Fitting an antibody to the strands of a DUF1830 protein

How does an antibody grip a surface where greasy leucines lie among glutamines, glutamates and exposed backbone? Covering the leucines is favorable, but any polar group buried along with them needs a hydrogen bond to replace the water it loses. That is the problem posed by this mostly β-strand site on a DUF1830 domain-containing protein from Cyanobacteriota.

The target sequence is: MTSILCYYSNQSRLIQQIRLQTNPHSSLDRIVFPGEKFIFEALPEGLLEIYTYTATGLQLLQTIACEQLQVLQRYSAELET

The starting antibody Fv is: VH: QITLKESGPTLVKPTQTLTLTCSFSGFSLSTGYYGVGWIRQPPGKALEWLALIYHNDNTQHTTSLKTRLTISKDTSKNQVVLTMTNMDPVDTATYYCARKIIGGRDSGNGMDIWGQGTTVTVSS VL: ELVLTQPPSVSAAPGQKVTISCSGSSSNIGIFNVSWYQQLPGTAPKLLIYDNNKRPSGIPDRFSGSKSGTSATLGITGLQTGDEADYYCGTLDEDEAASVFGGGTELTVL

Predicted structure:
Amino acid sequence: MTSILCYYSNQSRLIQQIRLQTNPHSSLDRIVFPGEKFIFEALPEGLLEIYTYTATGLQLLQTIACEQLQVLQRYSAELET
Amino acid sequence: QITLKESGPTLVKPTQTLTLTCSFSGFSLSTGYYGVGWIRQPPGKALEWLALIYHNDNTQHTTSLKTRLTISKDTSKNQVVLTMTNMDPVDTATYYCARKIIGGRDSGNGMDIWGQGTTVTVSS
Amino acid sequence: ELVLTQPPSVSAAPGQKVTISCSGSSSNIGIFNVSWYQQLPGTAPKLLIYDNNKRPSGIPDRFSGSKSGTSATLGITGLQTGDEADYYCGTLDEDEAASVFGGGTELTVL
Repeated sequence: MTSILCYYSNQSRLIQQIRLQTNPHSSLDRIVFPGEKFIFEALPEGLLEIYTYTATGLQLLQTIACEQLQVLQRYSAELET
Repeated sequence: QITLKESGPTLVKPTQTLTLTCSFSGFSLSTGYYGVGWIRQPPGKALEWLALIYHNDNTQHTTSLKTRLTISKDTSKNQVVLTMTNMDPVDTATYYCARKIIGGRDSGNGMDIWGQGTTVTVSS
Repeated sequence: ELVLTQPPSVSAAPGQKVTISCSGSSSNIGIFNVSWYQQLPGTAPKLLIYDNNKRPSGIPDRFSGSKSGTSATLGITGLQTGDEADYYCGTLDEDEAASVFGGGTELTVL
């Protein structure tokens, strides 16, 4: 039930659009350029959706459990700049 | 015990629509930690990933077949359904459904539990 | 032509070590983790390795994985006749916005 602090980095060479749909009162829909980093709050059960642009338009590339993006997992590798 | 089982027709004529059902047990798509996907394998050939669906109805499809594929779920029945239109003899293959555990940002699209597969022949 | 390239076949004697390569690009292996699957004759694929080098429960430690740059490697030590199978690598490709598999490698234990 408690929100966690999450960290996402676009490590690809493509522009991405990220979306978070697990909270009806709090939503995220943002373009993230290559190399850009973003910090946000989410419920651990939230699913961050990663979209990329292909020849056929915007496509879902990946879905990530927000729990796996938590900055306080005792691993500093996810906090590397 | 986690299981997945494919069902559907074993023989389809060219131009017809194939509908395959994946019935699974031991996990649920209502929790949001899993996805269910489809992979096919023509006789003597490599695996080809087709599509994937999550609990929130988000889907992915292989780009080359996107216009022919539809994937949907019925969470109350623990089923995922793949529909493929305009079948052709080259679509003859064994079709597998499999479970994906949702991972982190670096995660490739790994499938941890597979069904036994169902063979579909497309022939006149 | 496949996005991920594997040798068509490899062979070695029982007890020996073999490696199977998987060559990709900066759009796939270069940025995403790799999984490996074993497909015994007449059976469905089984996950051997995920996240480049991790083994699911029940997979013996003689199976190992690694990744360097845009290539991945499956290693098998202490070969047994029961290891005769096809082996596939898999990952995500950002240009295709899809999962992709290698062409498969047939392992023969002589």

All structures and binding changes here are computed predictions, not observations. The prefixes H: and L: mark the antibody's heavy and light chains, each numbered sequentially, and unprefixed residues belong to the target. Each trial modifies the template, meaning the best design so far, and is compared with it.

Q: H:Gly103, in CDR-H3, lightly brushes Thr63, Ile64, Ala65 and Gln68. Does H:Gly103→Leu bind more tightly or more loosely than the template?

A: More loosely, the model predicts, so the template stays. The variant cannot be placed reliably. A leucine may need more room than this part of the loop has.

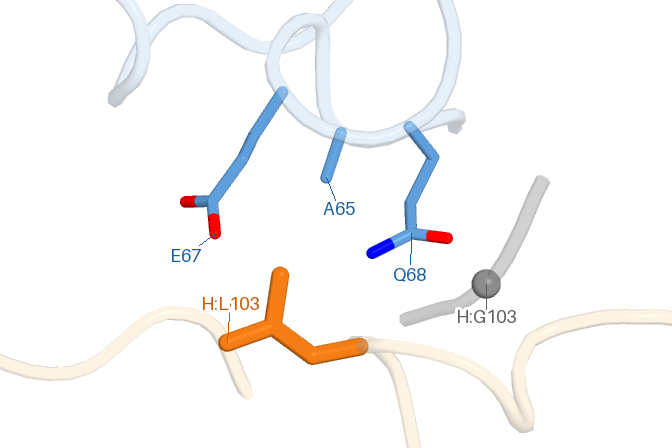
H:Gly103→Leu is overlaid on the template's pose near Ala65, Glu67 and Gln68, with the old residue gray, the new one orange and the target's residues blue. Dashes in these pictures mark polar contacts in a single prediction; the description keeps to bonds found in a majority of the models.

Q: H:Gln60, in CDR-H2, rests against the target's Leu60 and hydrogen-bonds to the backbone of Leu60 and Leu61. Suppose H:Gln60→Trp were present. Would the antibody be a poorer binder?

A: Yes, a poorer one by prediction, and glutamine stays. The new contacts are uncertain. An amide can both donate and accept hydrogen bonds along a strand, which a bulky indole probably cannot imitate.

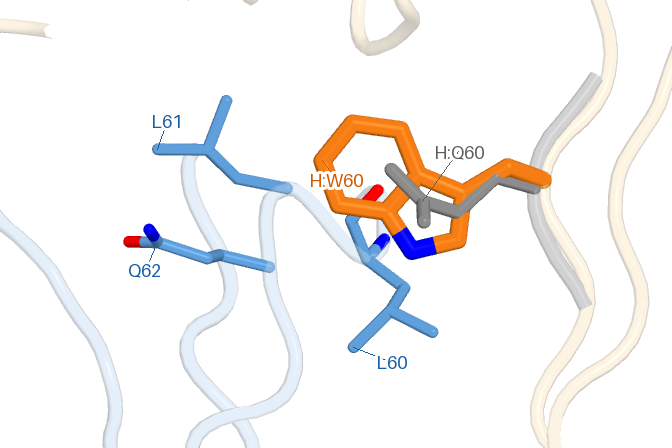
H:Gln60→Trp is overlaid on the template's pose beside Leu60, Leu61 and Gln62.

Q: L:Phe32, in CDR-L1, grazes Leu61 and Gln62, while L:Glu94, in CDR-L3, hydrogen-bonds to Ser12 and lies against Leu14 and Leu61. Can L:Phe32→Leu with L:Glu94→Val out-bind the template?

A: No, the pair is predicted to fall short and is dropped. No dependable pose emerges. Valine's side chain cannot bond to Ser12, a plausible cost, but either substitution could be responsible.

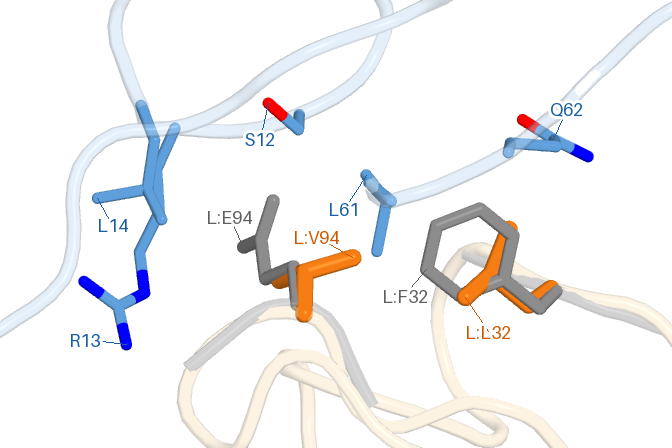
L:Phe32→Leu and L:Glu94→Val are overlaid on the template's pose near Ser12, Leu14, Leu61 and Gln62.

Q: H:Gln60→Leu replaces the glutamine that bonds to the backbone of Leu60 and Leu61 with a similarly sized hydrocarbon. Should it bind worse?

A: Yes, it is expected to bind worse, and it is not kept. Its placement is unresolved, but a loss without added bulk suggests that the amide's hydrogen bonds matter.

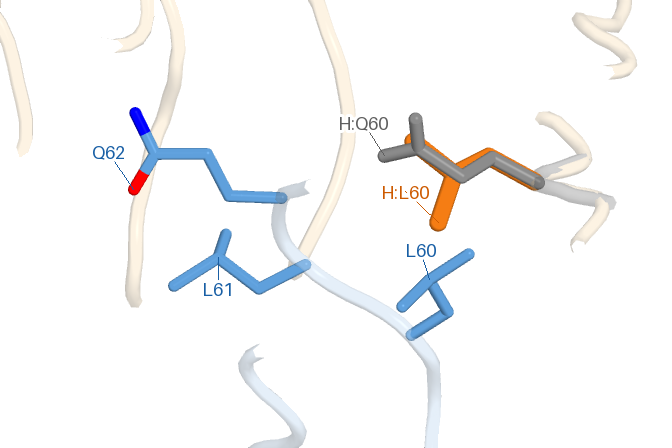
H:Gln60→Leu is overlaid on the template's pose beside Leu60, Leu61 and Gln62.

Q: H:Asn58, in CDR-H2, hydrogen-bonds to Glu49 and contacts Leu60. Is binding lost with H:Asn58→His?

A: Yes, predicted binding declines, leaving the template unchanged. The model settles on no clear arrangement. The larger, rigid imidazole may fit poorly beside Glu49 and Leu60.

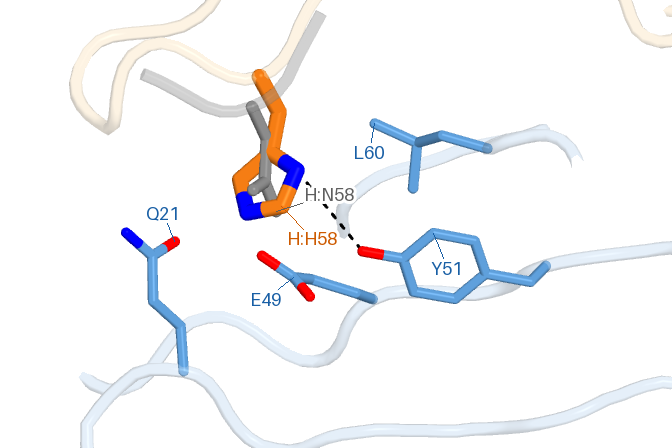
H:Asn58→His is shown with Gln21, Glu49, Tyr51 and Leu60.

Q: L:Ala97, in CDR-L3, sits against Gln59. Does L:Ala97→Glu improve binding?

A: No, computed binding is worse, and alanine stays. With no trustworthy pose, one can only infer that a longer, charged side chain is hard to accommodate where a methyl group sits.

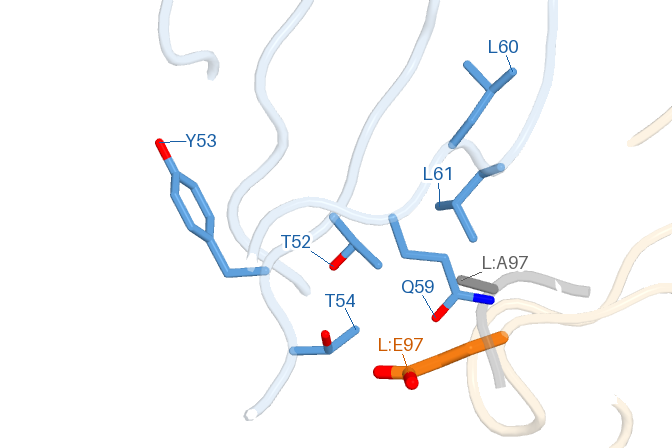
L:Ala97→Glu is shown with Thr52, Thr54, Gln59 and Leu61.

Q: H:Gln60→Tyr puts a phenol in place of the amide that holds the backbone of Leu60 and Leu61. Is binding tighter or looser?

A: Looser, according to the model, so the template stands. The geometry is uncertain. Tyrosine, tryptophan and leucine differ in size and polarity, and their likely shared problem is the missing amide.

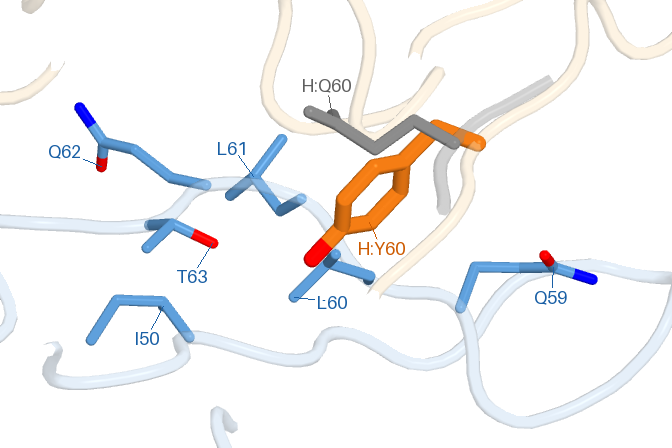
H:Gln60→Tyr is overlaid on the template's pose along Gln59, Leu60, Leu61, Gln62 and Thr63.

Q: H:Gly104, in CDR-H3, hydrogen-bonds through its backbone to Gln62. Would H:Gly104→Leu make a poorer binder?

A: Yes, it is modelled as poorer and set aside. Its contacts cannot be assigned with confidence. Glycine permits backbone angles that leucine resists, so the substitution may distort the loop.

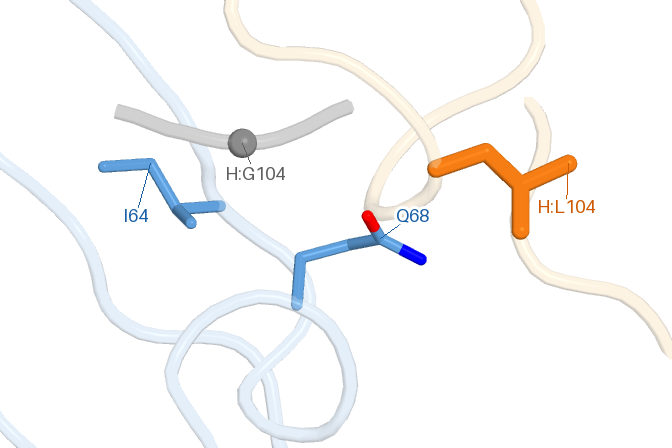
H:Gly104→Leu is overlaid on the template's pose near Ile64 and Gln68.

Q: L:Ala97→Trp swaps the methyl group touching Gln59 for a broad aromatic ring. Can it out-bind the template?

A: No, it falls short in the prediction and is discarded. No convincing bound arrangement appears. Since an uncharged residue also loses here, crowding is a reasonable suspect.

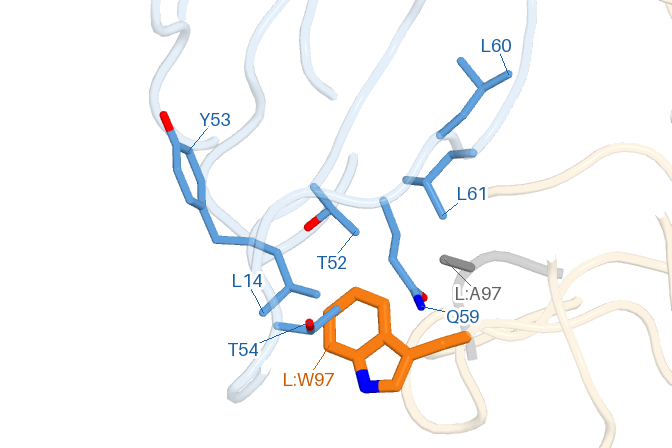
L:Ala97→Trp is shown with Leu14, Thr52, Gln59 and Leu61.

Q: L:Ala97→Asn puts a modest polar group at the same contact with Gln59. Should this bind worse than the template?

A: Yes, worse binding is predicted, and alanine remains. Again the pose is unclear. Charged, aromatic and neutral polar replacements all exceed alanine in size, which suggests that space is limited.

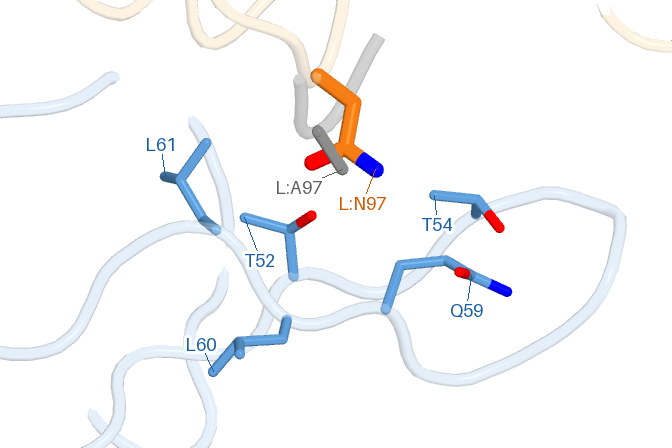
L:Ala97→Asn is shown with Thr52, Thr54, Gln59 and Leu61.

Q: H:Tyr33, in CDR-H1, only skims Glu45 and Glu67, while H:Asn58 bonds to Glu49 and touches Leu60. Is binding lost with H:Tyr33→Trp plus H:Asn58→Ala?

A: No, predicted binding improves, and both substitutions enter the template. H:Trp33 lies against Glu67, while H:Ala58 gives up the hydrogen bond and keeps only faint contact with Glu49, Leu60 and Thr63. Elsewhere, the backbones of H:Gly104 and H:Ser107 lose their bonds to Gln62, and L:Ile31 loses its contact with Ser12. The larger ring may cover enough surface to outweigh these losses, or alanine may let the interface settle differently. Neither is tested alone, so neither can take the credit.

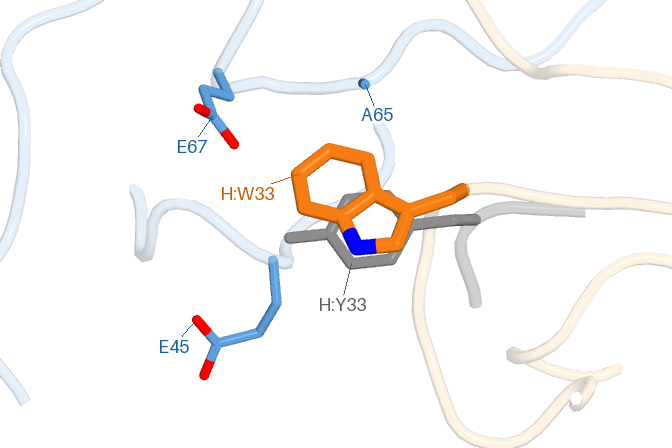
H:Tyr33→Trp is shown with Glu45, Ala65 and Glu67.

Q: L:Ile31, in CDR-L1, now makes just a glancing contact with Gln11. Does L:Ile31→Leu make the antibody bind better?

A: Yes, computed binding goes up, and leucine is carried forward. It nestles against Ser12, although H:Asn56 loses contact with Leu47. The two side chains are isomers, so the gain probably comes from shape: branching farther from the backbone may suit this target loop better.

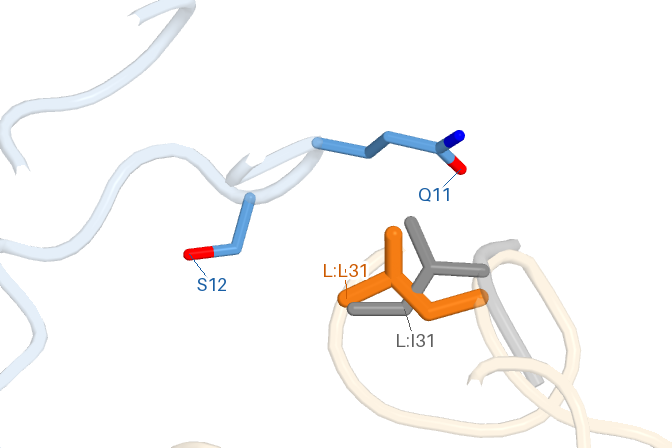
L:Ile31→Leu is shown with Gln11 and Ser12.

Q: In the current template, H:Gly103 forms a backbone-to-backbone hydrogen bond with Ala65. Does H:Gly103→Ser bind more tightly or more loosely?

A: Far more loosely, the model predicts, so glycine stays. The variant has no reliable pose. Even a small side chain may prevent the close approach or loop shape that pairing the two backbones requires.

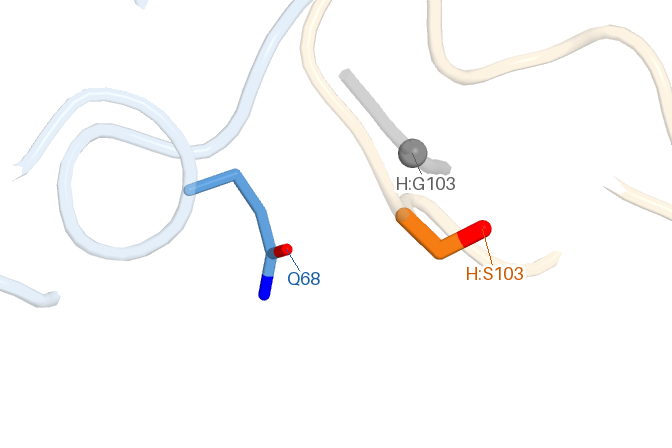
H:Gly103→Ser is shown with Gln68.

Q: H:His55, in CDR-H2, leans on Leu47. Suppose H:His55→Val were present. Would binding be poorer?

A: No, it is predicted to be better, and valine joins the template. Valine itself hardly reaches Leu47, but H:Asn56 regains its contact there and H:Ile102 gains one with Thr63. The benefit may be indirect, with a smaller side chain letting other residues sit closer.

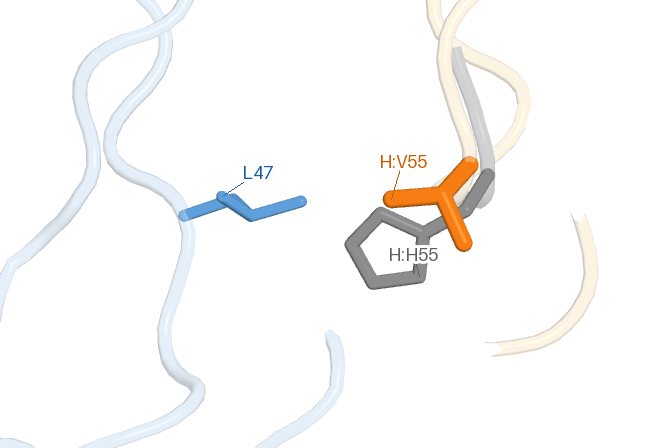
H:His55→Val is shown with Leu47.

Q: H:Tyr54, also in CDR-H2, lies across Leu60 and Thr63. Can H:Tyr54→Ser out-bind the template?

A: No, the prediction is roughly a tie, and the template keeps tyrosine. Serine merely brushes Thr63, while H:Trp33 gains contact with Pro44 and H:Val55 with Leu47. These gains may offset the loss of the ring.

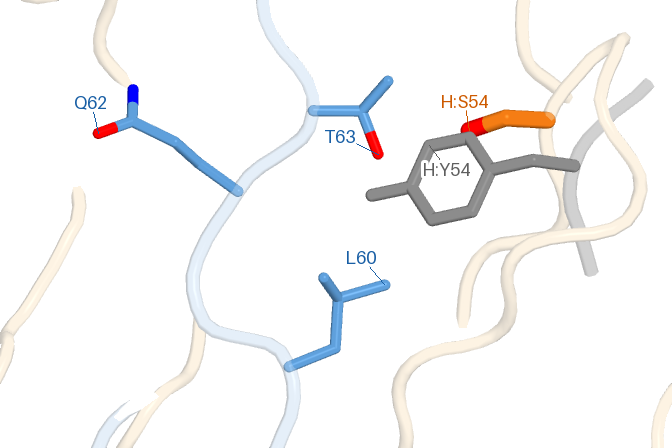
H:Tyr54→Ser is shown with Leu60, Gln62 and Thr63.

Q: H:Gly103→Tyr adds an aromatic ring where glycine pairs with the backbone of Ala65. Should it bind worse than the template?

A: Yes, far worse by prediction, and it is not kept. The Ala65 bond disappears, and tyrosine only grazes Gln68. H:Arg105 loses its contacts with Tyr8 and Gln11, including the hydrogen bond to Gln11. New contacts form between H:Arg105 and Leu69, H:Val55 and Leu47, and L:Phe32 and Leu61, but they apparently cannot make up for what looks like a displaced CDR-H3.

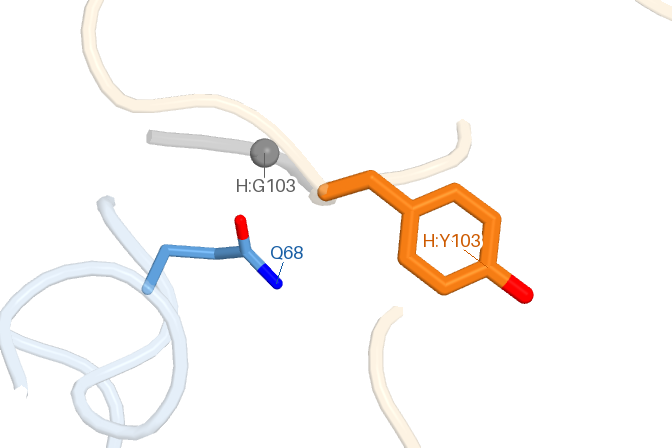
H:Gly103→Tyr is shown with Gln68.

The best design combines H:Tyr33→Trp, H:His55→Val, H:Asn58→Ala and L:Ile31→Leu. It is predicted to bind far better than the starting antibody, and its interface is modelled with confidence.

Its sequence is: VH: QITLKESGPTLVKPTQTLTLTCSFSGFSLSTGWYGVGWIRQPPGKALEWLALIYVNDATQHTTSLKTRLTISKDTSKNQVVLTMTNMDPVDTATYYCARKIIGGRDSGNGMDIWGQGTTVTVSS VL: ELVLTQPPSVSAAPGQKVTISCSGSSSNIGLFNVSWYQQLPGTAPKLLIYDNNKRPSGIPDRFSGSKSGTSATLGITGLQTGDEADYYCGTLDEDEAASVFGGGTELTVL

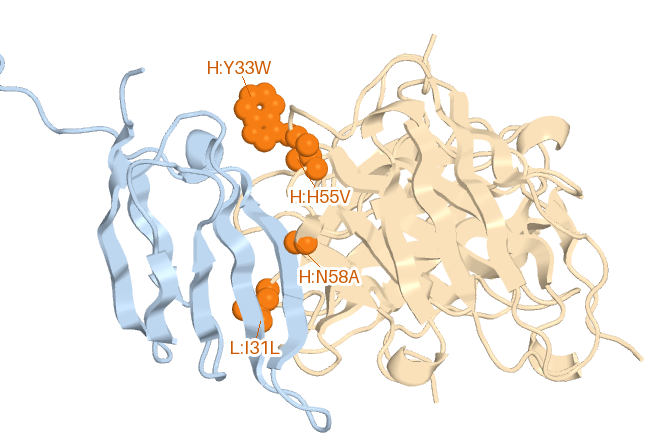
The whole final complex is shown with the target pale blue, the antibody pale orange and the side chains that differ from the start as orange spheres.

The predictions favor a binder that satisfies this target's exposed backbone. That means the amide of H:Gln60 for Leu60 and Leu61, and no side chain at H:Gly103, opposite Ala65. Other hydrogen bonds surround these in the final model: H:Asn56 to Glu49, H:Lys66 to Gln59, H:Arg105 to Gln11 and Gln62, and L:Glu94 to Ser12, though none of these residues is tested alone.

For surface contact, the favored design spreads the broad ring of H:Trp33 over Glu45, Leu47, Ala65 and Glu67, and sets hydrophobic H:Ile102 against Leu47 and Thr63 through Ala65. L:Leu31 meets Gln11 and Ser12. Compact side chains suit H:Val55, L:Ala97 and, at least alongside the tryptophan, H:Ala58, while the ring of H:Tyr54 appears dispensable.

The predictions argue against adding a side chain at H:Gly103, putting leucine at H:Gly104, enlarging L:Ala97, or trading the amide of H:Gln60 for a ring or hydrocarbon. Extra bulk seems useful here only where it leaves the antibody free to reach the target's backbone.